# Antibody Fv variants against a DUF3303 domain-containing protein

Target, a DUF3303 domain-containing protein from Actinomycetes: MKYVISWLAKPSLGEAEIARSLQVFGKWTPSETVTFEQFLGRADARGGFAVVTTDDVNAVVRDMAIFGTWFDMDVVPVVEVGDLAAISGEALAFIASVG

Starting Fv, numbered sequentially along each of VH and VL: VH: QVQLVQSGAEVKKPGASVKVSCKASGYTFTKHNMHWVRQAPGQGLEWMGRIIIVIDYTKYAPRLQDRVTMTRDTSTSTVYMELSSLRSEDTAVYYCARYNVSDDDSDYAFAYWGQGTTVTVSS VL: DVVMTQSPLSLPVTLGQPASISCKSSQSVLSSSGINYLNWFQQRPGQSPRRLIYKASNRASGVPDRFSGSGSGTDFTLKISRVEAEDVGVYYCMQSLHSPRTFGQGTRLEIK

Backbone model:
Amino acid sequence: MKYVISWLAKPSLGEAEIARSLQVFGKWTPSETVTFEQFLGRADARGGFAVVTTDDVNAVVRDMAIFGTWFDMDVVPVVEVGDLAAISGEALAFIASVG
Amino acid sequence: QVQLVQSGAEVKKPGASVKVSCKASGYTFTKHNMHWVRQAPGQGLEWMGRIIIVIDYTKYAPRLQDRVTMTRDTSTSTVYMELSSLRSEDTAVYYCARYNVSDDDSDYAFAYWGQGTTVTVSS
Amino acid sequence: DVVMTQSPLSLPVTLGQPASISCKSSQSVLSSSGINYLNWFQQRPGQSPRRLIYKASNRASGVPDRFSGSGSGTDFTLKISRVEAEDVGVYYCMQSLHSPRTFGQGTRLEIK
Repeated sequence: MKYVISWLAKPSLGEAEIARSLQVFGKWTPSETVTFEQFLGRADARGGFAVVTTDDVNAVVRDMAIFGTWFDMDVVPVVEVGDLAAISGEALAFIASVG
Repeated sequence: QVQLVQSGAEVKKPGASVKVSCKASGYTFTKHNMHWVRQAPGQGLEWMGRIIIVIDYTKYAPRLQDRVTMTRDTSTSTVYMELSSLRSEDTAVYYCARYNVSDDDSDYAFAYWGQGTTVTVSS
Repeated sequence: DVVMTQSPLSLPVTLGQPASISCKSSQSVLSSSGINYLNWFQQRPGQSPRRLIYKASNRASGVPDRFSGSGSGTDFTLKISRVEAEDVGVYYCMQSLHSPRTFGQGTRLEIK
């Protein structure tokens, strides 16, 4: 399953909390069961985005729990746009077939 | 098609360093991890470490951590493995292998391996 | 490190007969999500390793259906229902849940 992860620094973060988060990040090891496809910072320096693939969602949950202390974490399962378009077409066809 | 093409055989003296390259083609280089595995003559496979290409993050086997360095060049789609302070027991075939965790079984785990690079350490 | 122990280390087999290879791990390779991160590879003489089985029991594309994997947690088995001449080589199990990733010692399959 592919996920888009986004994070935003919590509004309450001061210098001490930021420094602590960097120490934790410096010790953090990405899970062996997760593939990173993209990893991007927001241009306003308030957070970032990652695109990951895994069949072990609990590895993602573990990382969310670690960094959720400093960041509002958002994890969205995603599909290819072509697949979404095909599914949406089938759904519209069903809706149109109802009475 | 995915291809991993490694640099040619090397002969080194004890105490020297070696740098092996692995050039990737047929896929988006930054979307996958690259691993290195070695095999001494007549021996089994030993995992050396991996690099997460998109974030330039490395993890090495503890036995090799002080001597191995993995780097990548995204402009040439190439991963490098450098092993320093060579000893005779470092004589091996060195493989790069692409790792993925996907629902596509054609691409799961170590589906793709380089051809291997023989490194011989002798005095 | 997680130790992967294969048995037997040498496996002479008569053509057309079944073969079975055991792989035991010193720690569970079953993730909290219920996935066994156990892989099987074949290495023919002079070649790079070839993926056979992933997630303990999933046969890789292009692998003949005479190969099957089973097991969970710490105990795993690779079976070949009828050995063919092309099956000669060394077979490795590998765990990919724990760092460092570790391989079994290998099982050399030979035709009697």

All structures and binding outcomes were computed, and none was measured.

## Round 1: VH I55M

Variant VH I55M was predicted to be an improved binder and became the parent. In CDR-H2, isoleucine had rested against target F39 alone, whereas methionine also reached W28, P30 and F36. Its longer, flexible side chain probably fitted this largely aromatic patch better.

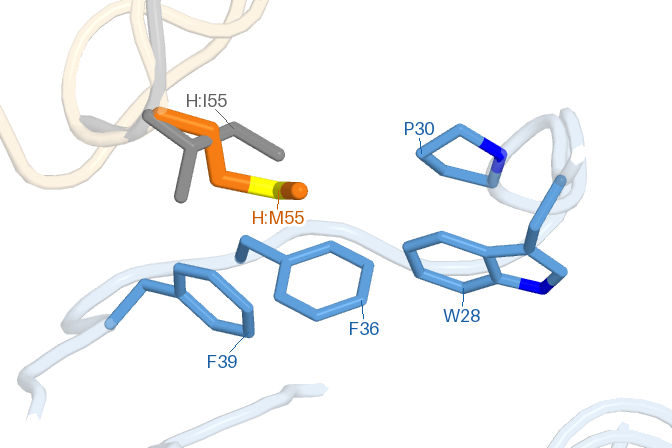
VH I55M, with the old side chain in gray, the new one in orange and target W28, P30, F36 and F39 in blue. Here and below, any dashes link polar atoms that lie close in one sampled model; the text follows the consensus of the predictions, so the two can differ.

## Round 2: VH N100H

Relative to the parent, VH N100H raised predicted affinity and was carried forward. The CDR-H3 asparagine had only grazed target T35, while histidine packed against T35 and T53 and hydrogen-bonded to E37. VH V101 also gained contact with target V34. These gains apparently outweighed the loss of contact between VH Y108 and target D55.

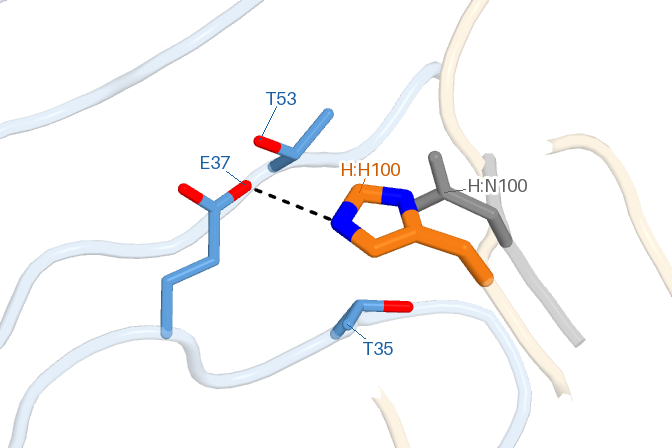
VH N100H with target T35, E37 and T53.

## Round 3: VH N33E

With VH N33E, modelled association was on par with the parent, which was retained. This CDR-H1 position stayed marginal, with asparagine brushing target T35 and F36 and glutamate brushing V34 and T35.

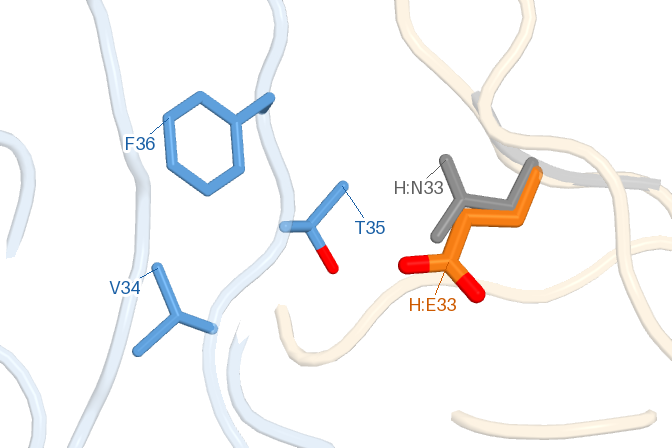
VH N33E with target V34, T35 and F36.

## Round 4: VH H100N + VH V101T + VL S33N

Variant VH H100N + VH V101T + VL S33N was predicted to be a poorer binder and was dropped. VH N100 gave up the histidine's packing and its bond to target E37. VH T101 hydrogen-bonded to the target backbone at T33, T35 and T53 but packed only against T33. In CDR-L1, VL N33 stayed against target D56 without the serine's hydrogen bond. Reversing round 2 plausibly contributed, although no replacement was isolated here.

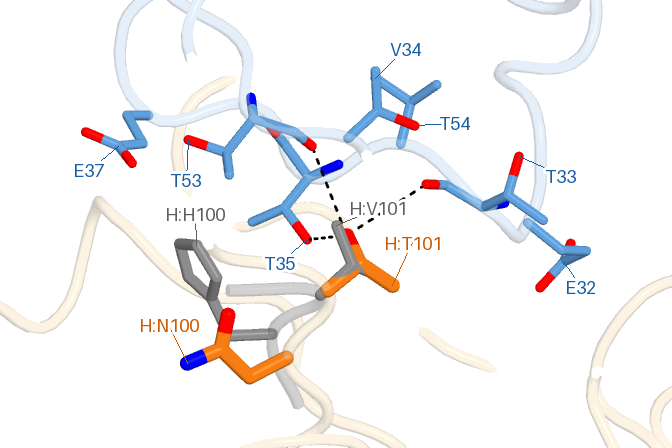
VH H100N + VH V101T with target T33, V34, T35, E37 and T53.

## Round 5: VH D103L

Against the parent, VH D103L lowered computed affinity and was not kept. The CDR-H3 aspartate had lain near the like charge of target D55, and leucine made no stable contact. Removing that repulsion might have been expected to help, so the contacts did not explain the result.

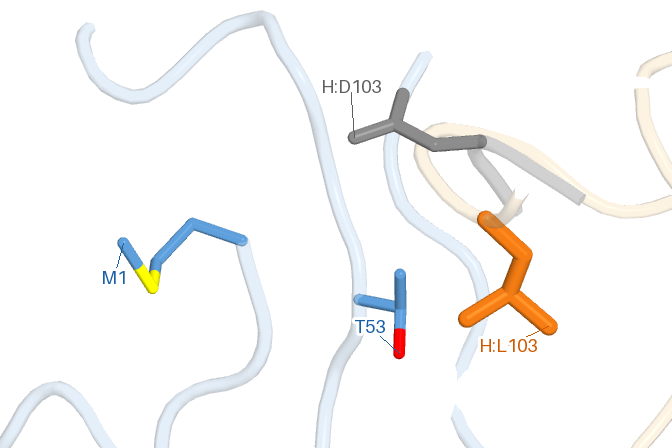
VH D103L with target M1 and T53.

## Round 6: VH M55L + VH V101H + VL S99Y

For VH M55L + VH V101H + VL S99Y, predicted association was disfavored, and the parent stood. VH L55 kept target F36 and F39 but lost W28 and P30. VH H101 traded packing against target T35 for additional hydrogen bonds to T35 and the E32 backbone. In CDR-L3, VL Y99 scarcely met target E32, where serine had packed. The cost could not be assigned to any one replacement.

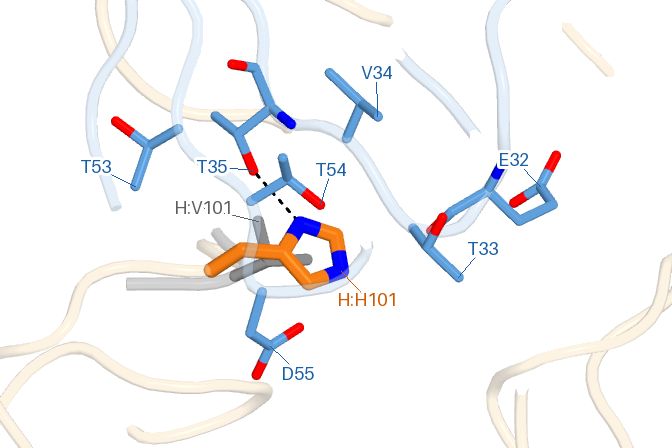
VH V101H with target E32, T33, V34 and T35.

## Round 7: VH R50Y

Variant VH R50Y was modelled as equivalent to the parent and was not adopted. In CDR-H2, the arginine's salt bridge to target E32 gave way to tyrosine packing and a hydrogen bond. VH K59 formed its own salt bridge with E32, which may have compensated.

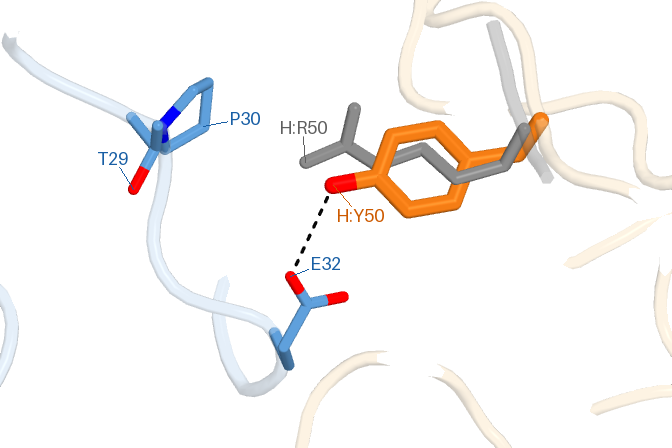
VH R50Y with target T29, P30 and E32.

## Round 8: VH D103E

VH D103E kept predicted affinity at baseline, leaving the parent unchanged. Whereas aspartate had sat near target D55, glutamate hydrogen-bonded to the backbone of target M1. Together with round 5, this suggested that an acidic side chain suited the position better than a hydrophobic one.

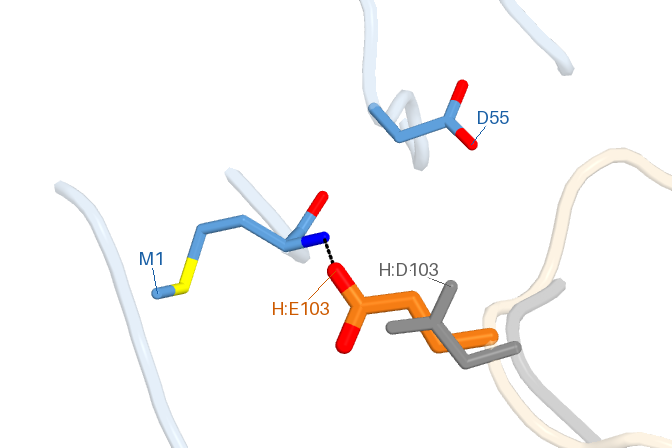
VH D103E with target M1 and D55.

## Round 9: VH K31Q + VH H100N + VL S33N

With VH K31Q + VH H100N + VL S33N, computed association was strongly disfavored, and the parent was kept. In CDR-H1, VH Q31 lay against target E37 as lysine had, but without a complementary charge. VH N100 again forfeited the histidine's contacts, and VH V101 lost its packing against target T35. VL N33 added hydrogen bonds to target N58 and the D55 backbone, evidently too little to offset the combined changes.

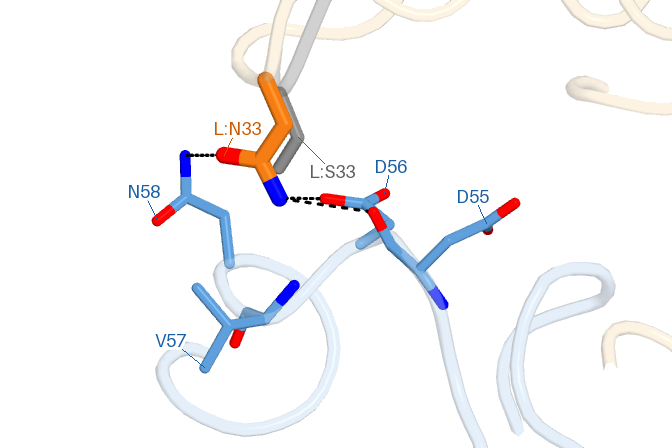
VL S33N with target D55, D56, V57 and N58.

## Round 10: VH I52M + VH M55Y + VL S32Q

Variant VH I52M + VH M55Y + VL S32Q was predicted to be a severely compromised binder and was discarded. In CDR-H2, VH M52 kept target P30 and added F36, while VH Y55 contacted F25 and F39 but left W28, P30 and F36. In CDR-L1, VL Q32 lost the serine's hydrogen bond to target N58. VH V101 also shifted its packing from target V34 and T35 to T54. Any of these changes could have contributed.

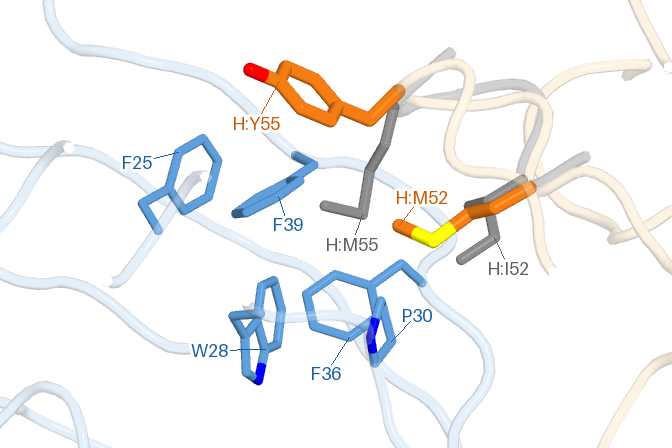
VH I52M + VH M55Y with target F25, W28, P30, F36 and F39.

## Round 11: VH V101Y

Compared with the parent, VH V101Y sharply lowered predicted affinity and was rejected. The main-chain hydrogen bond to target T35 survived, but tyrosine reached M1 and T53 and abandoned the valine's packing along T33, V34 and T35. The ring was probably too large to lie against that segment.

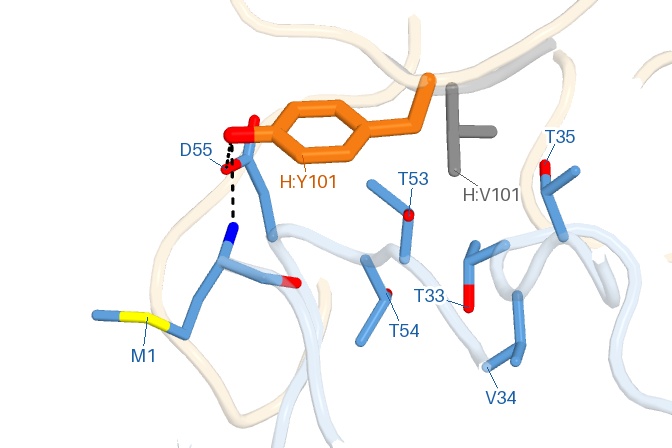
VH V101Y with target M1, T33, V34, T35 and T53.

## Round 12: VH R50H + VH I52R + VH V101N

For VH R50H + VH I52R + VH V101N, modelled association was favored over the parent, and all three replacements were carried forward. VH H50 lost the salt bridge to target E32. VH R52 preserved packing against target P30 and added hydrogen bonds to the backbone of P30, S31 and V34. VH N101 kept packing against target T33 and V34 and the main-chain bond to T35, adding bonds to the T35 side chain and E32 backbone. Hydrogen bonding to this loop's exposed backbone plausibly drove the gain, but the replacements were not tested separately.

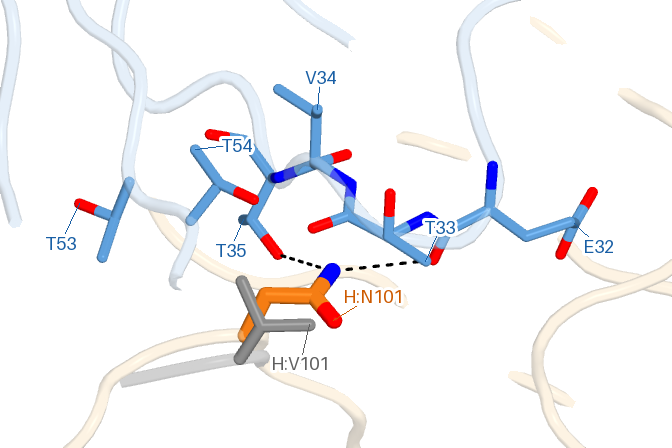
VH V101N with target E32, T33, V34 and T35.

## Round 13: VH Y99R

Variant VH Y99R was predicted to bind more weakly than the new parent and was set aside. The CDR-H3 tyrosine had only skimmed target E32. Arginine packed against target T35, formed a salt bridge with E37 and hydrogen-bonded to T53, but VH H100 lost those same partners. Displacing the histidine apparently cost more than arginine supplied.

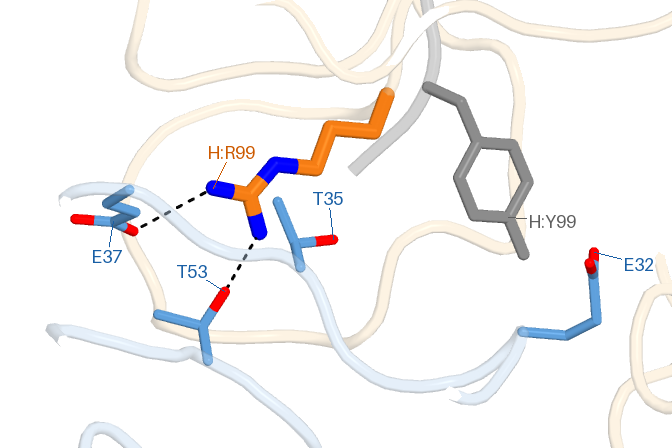
VH Y99R with target E32, T35, E37 and T53.

## Round 14: VH N101T

VH N101T left computed affinity about level with the parent, which was retained. Threonine lost target V34 and the E32 backbone bond, but kept T33 and T35 and bonded to the backbone of T35 and T53. The two compact polar side chains appeared interchangeable in this background.

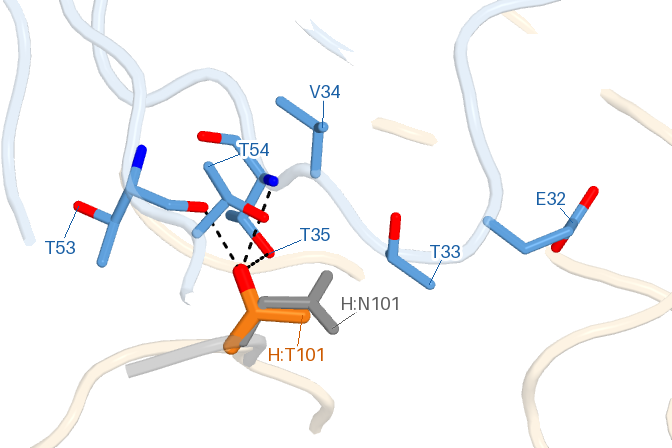
VH N101T with target E32, T33, V34, T35 and T53.

## Round 15: VH N101K

With VH N101K, predicted association was heavily disfavored, so the parent stood. Lysine formed a salt bridge with target E37 but approached the like charge of target K2 and lost the asparagine's contacts from E32 to T35. VH H100 also lost its partners, suggesting that the long, charged side chain disrupted the seating of CDR-H3.

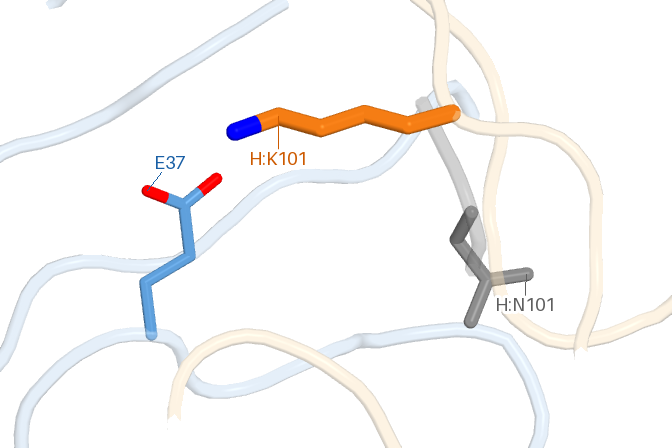
VH N101K with target E37, the old binder being overlaid on the new pose.

## Round 16: VH V54K

With the parent as baseline, VH V54K reduced modelled affinity and was not kept. The CDR-H2 valine had lain across target F36, E37 and Q38, whereas lysine packed against and hydrogen-bonded to Q38 alone. The new bond probably did not repay the lost packing along the strand.

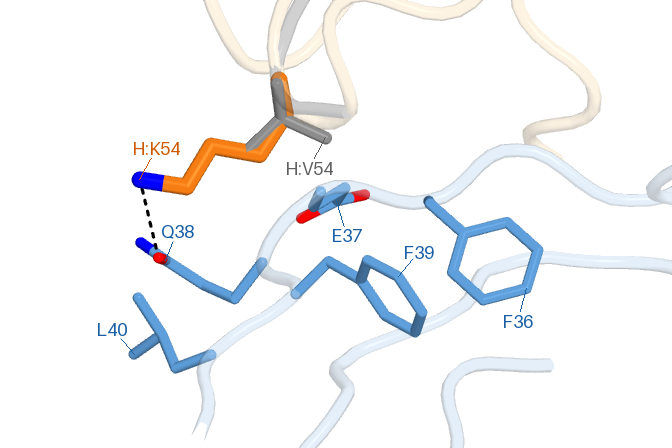
VH V54K with target F36, E37 and Q38.

## Final design: VH R50H + I52R + I55M + N100H + V101N

The round 12 variant was the best overall and was predicted to bind far better than the starting Fv.

Final sequence: VH: QVQLVQSGAEVKKPGASVKVSCKASGYTFTKHNMHWVRQAPGQGLEWMGHIRIVMDYTKYAPRLQDRVTMTRDTSTSTVYMELSSLRSEDTAVYYCARYHNSDDDSDYAFAYWGQGTTVTVSS VL: DVVMTQSPLSLPVTLGQPASISCKSSQSVLSSSGINYLNWFQQRPGQSPRRLIYKASNRASGVPDRFSGSGSGTDFTLKISRVEAEDVGVYYCMQSLHSPRTFGQGTRLEIK

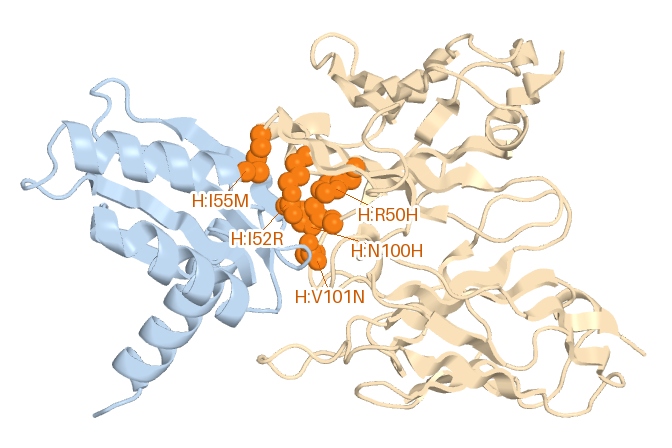
The final complex, with the target in pale blue, the binder in pale orange and side chains differing from the start as orange spheres.

## What the predictions favored

In CDR-H2, the predictions favored flexible, hydrophobic methionine at VH 55 against target W28, P30, F36 and F39, and valine over lysine at VH 54. Arginine at VH 52 supplied hydrogen bonds to the target loop backbone, although its benefit was seen only in combination. In CDR-H3, they favored histidine at VH 100 against target T35, E37 and T53, and a compact residue such as asparagine or threonine at VH 101. Either acidic residue served at VH 103.

The unchanged VL carried the rest of the modelled interface. VL S32, S33, I35, Y37 and K55 engaged target D55, D56 and N58 through largely polar side chains, while VL S99 and R101 met target E32.

The predictions argued against tyrosine or lysine at VH 101, leucine at VH 103, and a neighbor that displaced VH H100. New salt bridges to target E37 did not help when they came at the expense of existing packing and hydrogen bonds.